Biochemist: What surface of this actinomycete dihydrodipicolinate synthase does the minibinder cover?
The target: MAAAGLPVMVQDAPASTGVTLPAPLVVELSKLDGVESAKVETQPTAPKVGAVIDATAGEFPVLGGQNALFVLEEYARGAVGTMPASEFPDLLAPVLRSYLAGAHAEARAAFNRLLPLIRFGLQPGIAWSIHKYVLQRRGVIASATVRAPAVDADAATLAALDLILSDLSL
The starting binder: GFVGIYKKGDLVIAIFKDDDELQAMILDKEVFKSEKMRERAEKILDKFEEEEKKLDEEDKEINEKYEKIFEKIMN

Folding the sequences together gives this model.
Amino acid sequence: MAAAGLPVMVQDAPASTGVTLPAPLVVELSKLDGVESAKVETQPTAPKVGAVIDATAGEFPVLGGQNALFVLEEYARGAVGTMPASEFPDLLAPVLRSYLAGAHAEARAAFNRLLPLIRFGLQPGIAWSIHKYVLQRRGVIASATVRAPAVDADAATLAALDLILSDLSL
Amino acid sequence: GFVGIYKKGDLVIAIFKDDDELQAMILDKEVFKSEKMRERAEKILDKFEEEEKKLDEEDKEINEKYEKIFEKIMN
């Protein structure tokens, strides 16, 4: 969340930045005005979530990312949120509510029903195209085309995505 | 830009637009156990609410579409 006027979120995102943020550095950054949370995407993410929370004495909010792929394991380590693709947070929220209520088997089962969509949107190069297609399907945006360096998903990819969305009643 | 914040009890979904990409954040206030965690959560949420007051027409349209979608699914 680096937009003007919003709180600063520390990004531990080695796939996009080329660097991993050590937990001691996150501690130092957490002391800066306006820095209110961290997003952990260094794999394996759940252990890293735990390490950052321990290093900040449980007083600094940590969220996961990576389309919520490991969200339940991250929550078990103390994550306070997640940043999935914008086309399905409403489907993910009940999963997390079940988890927080202690209904862990129910949460796992519900998460597993979303997993085909979650992993589909993690394909390098076409992820943004997949996200926009689902957003268009759900009526949020008018066009799913993407700009370089992102690549439009091909017809066979979208056909497979249609089946996933049908199974979710989308 | 900021698109919207959607709340149901302690559950919060926030939608952002960054460089034409729509991004989401899910937070649940229930997990913010310590006083310092709650203070940080309130700072985050206050800023989201401030930004929601500044939406342009395009962002308002997207906000309304999400509101419809989230109303059907969240309860």

Structural biologist: A patch of loops and helices. The binder's third strand runs along the target's loop from Val80 to Ser86, flanked by the binder's two helices. All structures and effects on binding here are computed estimates, not measurements.

Biochemist: With the starting binder as the reference, what about leucine in place of Phe32?

Structural biologist: Little change in binding is expected. The smaller loop residue keeps the target's Val80 but loses Pro61, a contact that seems dispensable.

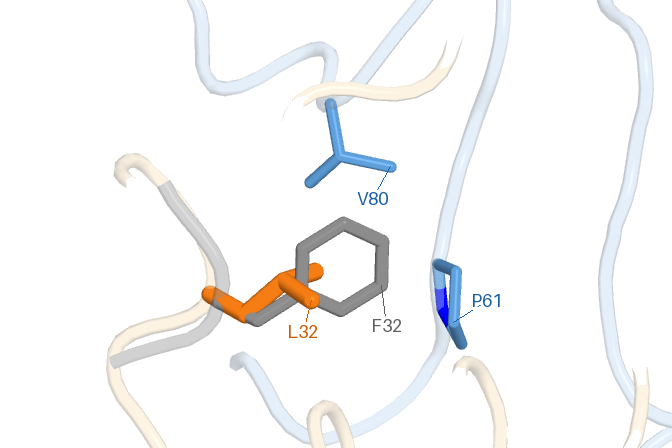
Leucine in place of Phe32 near Pro61 and Val80, with the old side chain gray, the new orange and target residues blue. Each close-up shows one of several predicted models, with close polar atoms joined by dashes; the text goes by what most predictions agree on, which may be fewer bonds.

Biochemist: Aspartate in place of Lys8, valine in place of Phe16 and asparagine in place of Ser34?

Structural biologist: This mutant is expected to be a weaker binder. Asp8 gains a salt bridge to the target's Arg97, but Val16 loses the target's Leu6, and Asn34 only grazes the surface. Lost hydrophobic packing may outweigh the new charge pair.

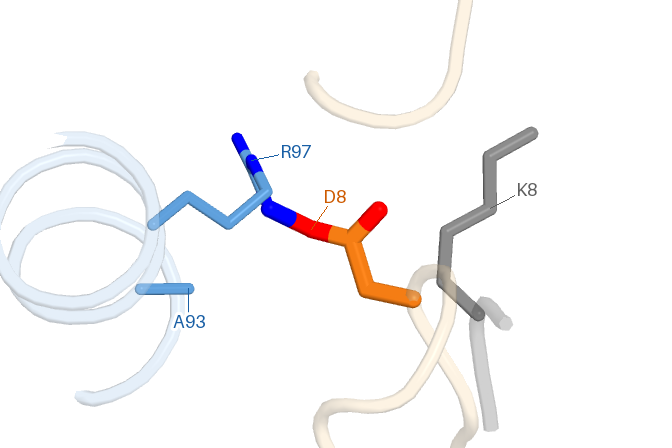
Aspartate in place of Lys8, with the target's Ala93 and Arg97.

Biochemist: Proline in place of Ala24, with glutamine in place of both Tyr66 and Met74?

Structural biologist: They are expected to hurt badly. Pro24 still meets the target's Pro84, Ser86 and Pro89, but lacks the backbone NH used in strand pairing. Gln66 loses the tyrosine's hydrogen bonds to the target's Ser86. Either could matter; position 74 makes no lasting contact.

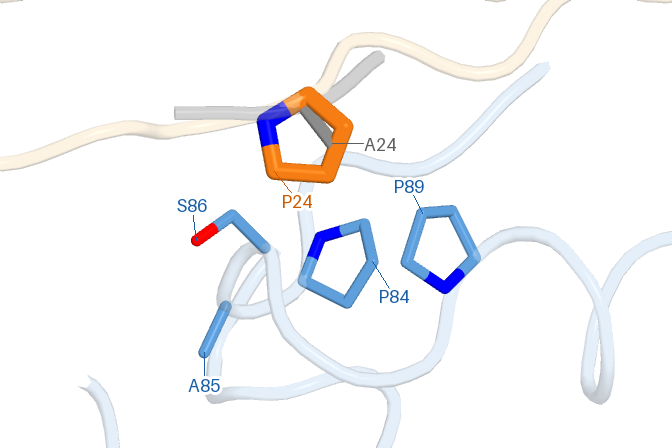
Proline in place of Ala24, with the target's Pro84, Ser86 and Pro89.

Biochemist: Isoleucine in place of Leu11, glutamine in place of Ile13 and leucine in place of Asp19?

Structural biologist: A much weaker binder is expected. Residue 11 shifts from the target's Ala93 to Arg97, Gln13 sets a polar group against its nonpolar Pro89, and Leu19 forfeits the salt bridge to its Arg147. Their shares cannot be separated.

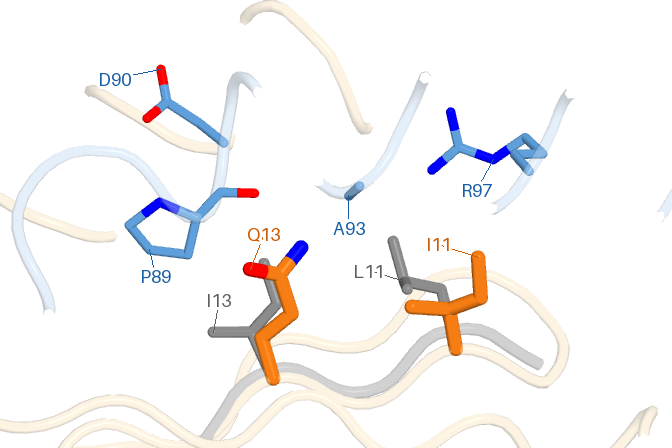
Isoleucine in place of Leu11 and glutamine in place of Ile13, with the target's Pro89, Ala93 and Arg97.

Biochemist: Phenylalanine in place of both Leu22 and Ile69, and valine in place of Ile26?

Structural biologist: The combination is expected to hurt. Both rings add contacts, Phe22 with the target's Ile141 and Phe69 with its Asp90 and Val140. Val26, however, stops packing against the target's Thr82, Leu92 and Leu96, perhaps underfilling that hydrophobic patch.

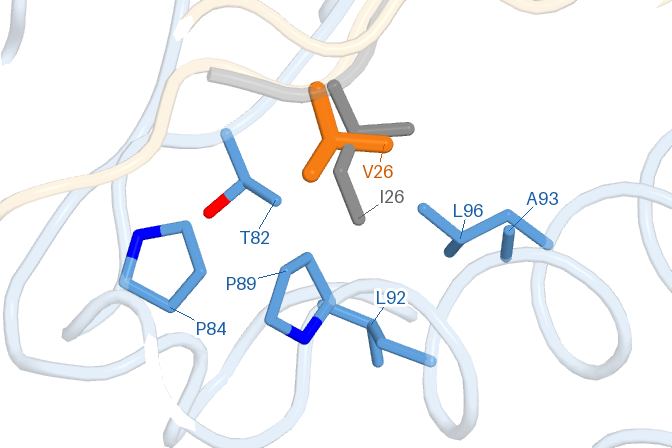
Valine in place of Ile26, with the target's Thr82, Leu92 and Leu96.

Biochemist: Valine in place of Phe48?

Structural biologist: It is expected to make little difference. From the first helix, both side chains touch the target's Leu6, so a ring seems unnecessary.

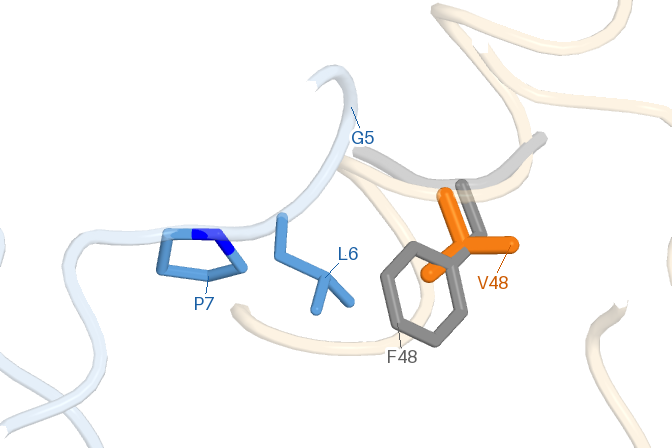
Valine in place of Phe48, with the target's Gly5, Leu6 and Pro7.

Biochemist: Methionine in place of Glu30?

Structural biologist: Binding is expected to stay similar. Methionine rests on the target's Leu100, which glutamate only brushed, but this extra loop contact apparently adds little.

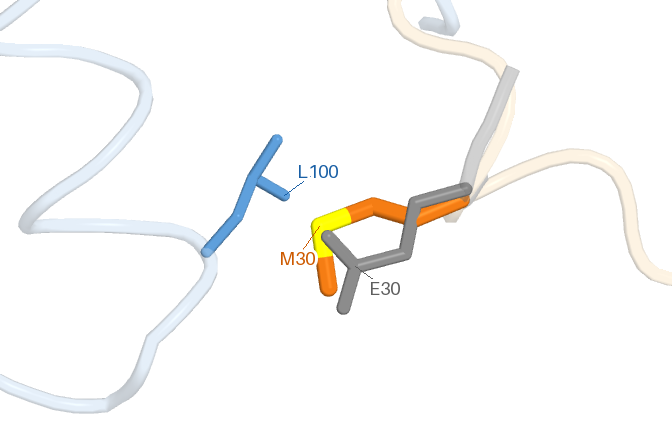
Methionine in place of Glu30, with the target's Leu100.

Biochemist: Tyrosine in place of Ala24?

Structural biologist: That is expected to hurt greatly. Tyrosine adds the target's Ala85 and a backbone hydrogen bond to its Pro84, but the binder's Ile26 loses Pro84 and Pro89. The ring probably crowds a space suited to alanine.

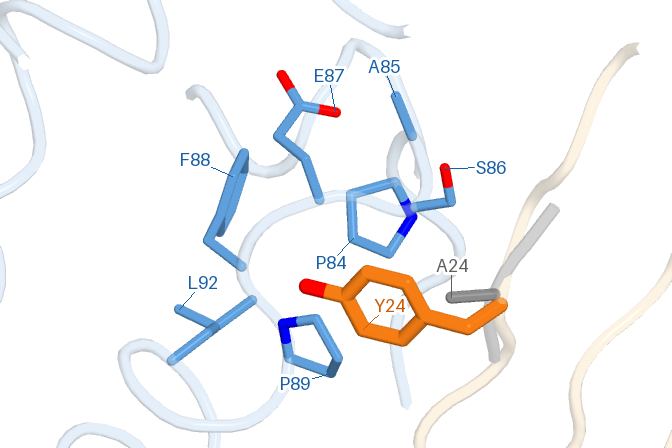
Tyrosine in place of Ala24, with the target's Pro84, Ala85, Ser86 and Pro89.

Biochemist: Arginine in place of Val31?

Structural biologist: This replacement is expected to help, and the mutant becomes the reference. Arginine keeps valine's contacts with the target's Val80 and Leu100, adds packing on Tyr75, and hydrogen-bonds to the backbone of Tyr75 and Ala79. The binder's Asp28 also engages that tyrosine. A long nonpolar stem with a hydrogen-donating tip seems to suit this spot.

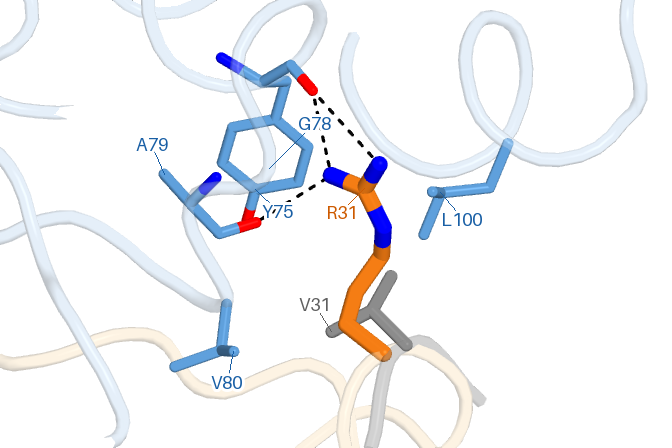
Arginine in place of Val31, with the target's Tyr75, Ala79, Val80 and Leu100.

Biochemist: Isoleucine in place of Glu21, tyrosine in place of Asp28 and leucine in place of Phe32?

Structural biologist: No real change is expected. Ile21 stays on the target's Trp128, and Leu32 again loses its Pro61. Residue 28 trades hydrogen bonds with the target's Tyr75 and Val80 for contacts with Ala93, Leu96 and Arg97, possibly an even exchange.

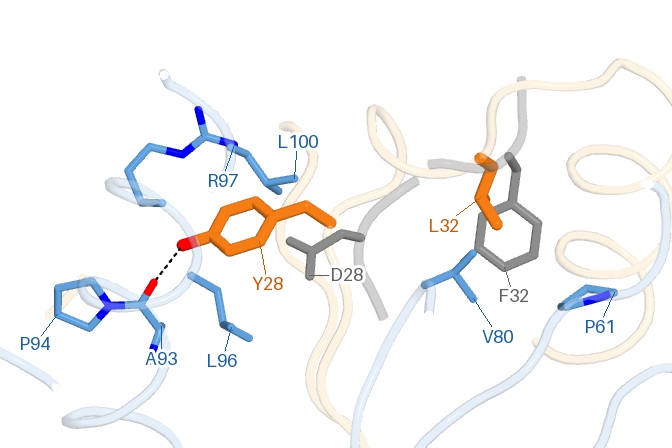
Tyrosine in place of Asp28 and leucine in place of Phe32, with the target's Val80, Ala93, Leu96 and Arg97.

Biochemist: Lysine in place of Ile26, proline in place of Ser34 and aspartate in place of Ile62?

Structural biologist: The mutant is expected to be a far weaker binder. Lys26 keeps its backbone bond to the target's Thr82 but loses packing on Pro84, Pro89 and Leu92, where a charge is probably unwelcome. Pro34 gives up serine's hydrogen bond to the target's Glu59. Residue 62 remains peripheral.

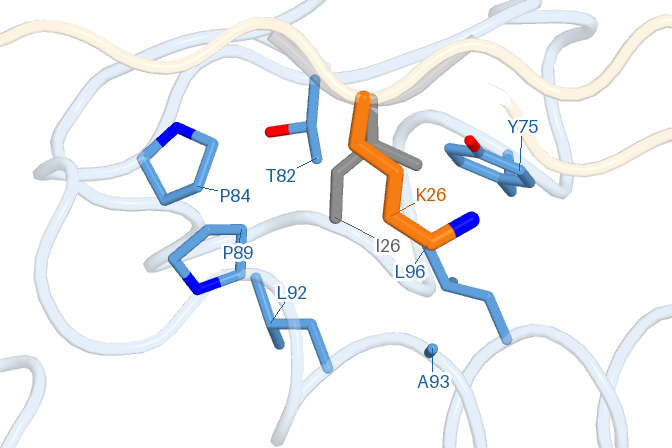
Lysine in place of Ile26, with the target's Thr82, Pro84, Pro89 and Leu92.

Biochemist: Glutamine in place of Leu22, tyrosine in place of Leu27 and phenylalanine in place of Ile44?

Structural biologist: These are expected neither to help nor to hurt. Gln22 still meets the target's Ser86 and Leu135, Tyr27 loses its Leu63, and Phe44 adds its Ser37 to the existing Pro7 and Glu36 contacts. Gains and losses may cancel.

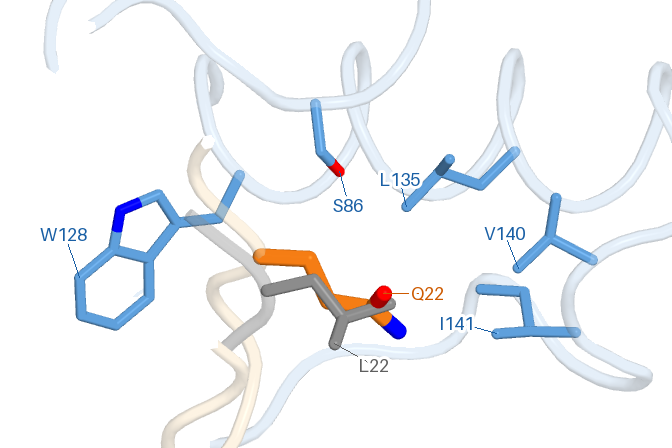
Glutamine in place of Leu22, with the target's Ser86 and Leu135.

Biochemist: Phenylalanine in place of Leu22, arginine in place of Met37 and methionine in place of Ile69?

Structural biologist: A stronger binder is expected, and it becomes the reference. Phe22 reaches beyond the target's Leu135 to Lys132 and Ile141. Arg37 retains the target's Phe60 and Pro61, adding a salt bridge to its Glu36 and hydrogen bonds to the backbone of its Ser30 and Val35. Met69 adds the target's Asp90. None takes sole credit, and Phe22 also appeared in a mutant predicted to be weaker.

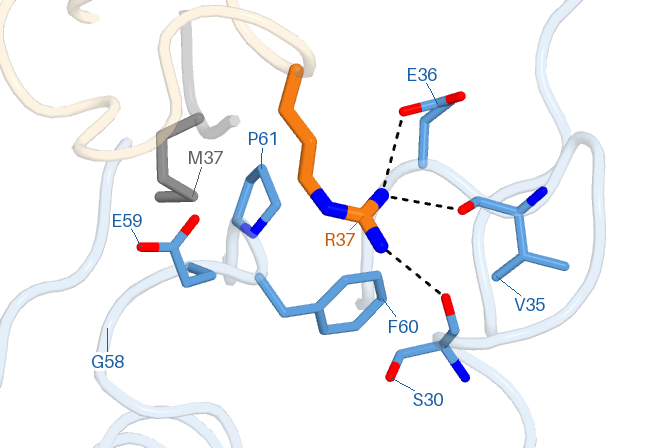
Arginine in place of Met37, with the target's Ser30, Val35, Glu36, Phe60 and Pro61.

Biochemist: Glutamate in place of Arg37?

Structural biologist: Binding is expected to be about the same. Glutamate loses the salt bridge and both hydrogen bonds, lying instead against the target's Gly58, Glu59 and Pro61. The contacts don't explain this tolerance, but it suggests that Arg37 is not essential.

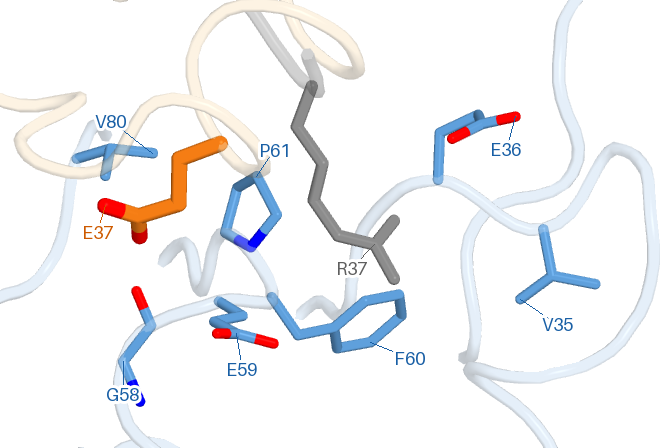
Glutamate in place of Arg37, with the target's Glu36, Gly58, Glu59 and Pro61.

Biochemist: Glutamine in place of Glu30, valine in place of Arg31 and arginine in place of Ile73?

Structural biologist: Together they are expected to hurt. Gln30 loses a salt bridge that glutamate makes to the target's Arg97 in this reference. Val31 surrenders the hydrogen bonds to the target's Tyr75 and Ala79, a likely cost given the earlier single replacement. Arg73 pairs with the target's Asp90 but approaches its positively charged Arg138.

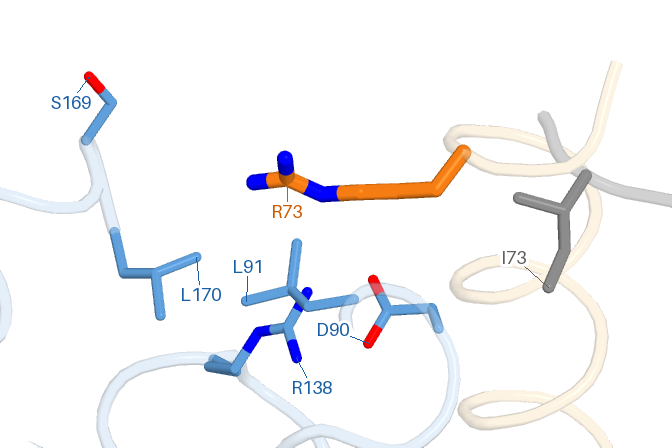
Arginine in place of Ile73, with the target's Asp90, Leu91 and Arg138, and the old binder overlaid on the new pose.

Biochemist: Glutamate in place of Ser34?

Structural biologist: The expectation is a weaker binder. Serine's hydrogen bond to the target's Glu59 gives way to two neighboring negative charges, which probably repel.

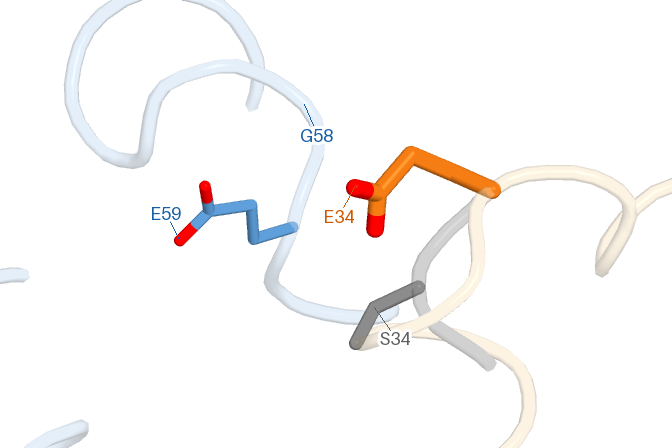
Glutamate in place of Ser34, with the target's Gly58 and Glu59.

Biochemist: Which design comes out best overall?

Structural biologist: The reference carrying Phe22, Arg31, Arg37 and Met69. It is expected to be a much stronger binder than the starting design, and its interface is predicted with confidence.
Its sequence: GFVGIYKKGDLVIAIFKDDDEFQAMILDKERFKSEKRRERAEKILDKFEEEEKKLDEEDKEINEKYEKMFEKIMN

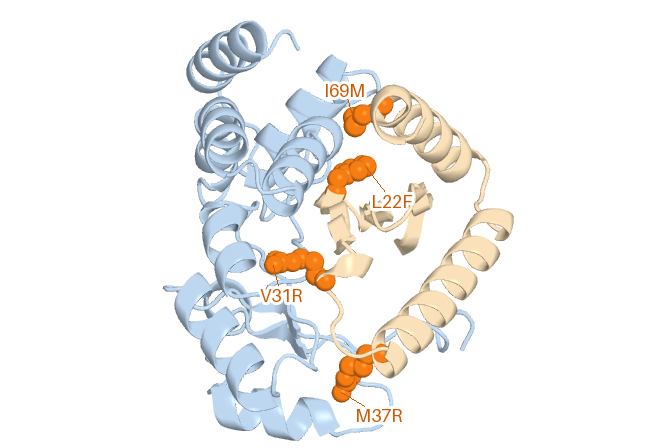
The final complex, with the target pale blue, the binder pale orange and the changed side chains as orange spheres.

Biochemist: So what does this target want from a binder?

Structural biologist: The predictions favor a strand whose positions 22, 24 and 26 pair with the backbone of the target's Ser86, Pro84 and Thr82, with small alanine at 24 and hydrophobic isoleucine at 26. Arginine at 31, reaching the target's Tyr75 and Ala79, is the clearest single gain, and serine at 34 suits the target's Glu59.

Evidence from combined replacements also favors keeping Ile13 against the target's Pro89, Asp19 by its Arg147 and Tyr66 on its Ser86. Phe22, Arg37 and Met69 are favored as a set, while positions 30, 32, 37 and 48 tolerate the single replacements tried. The predictions argue against bulk or a negative charge at 24 and 34, respectively, and, less certainly, against proline at either position or a shorter or charged side chain at 26.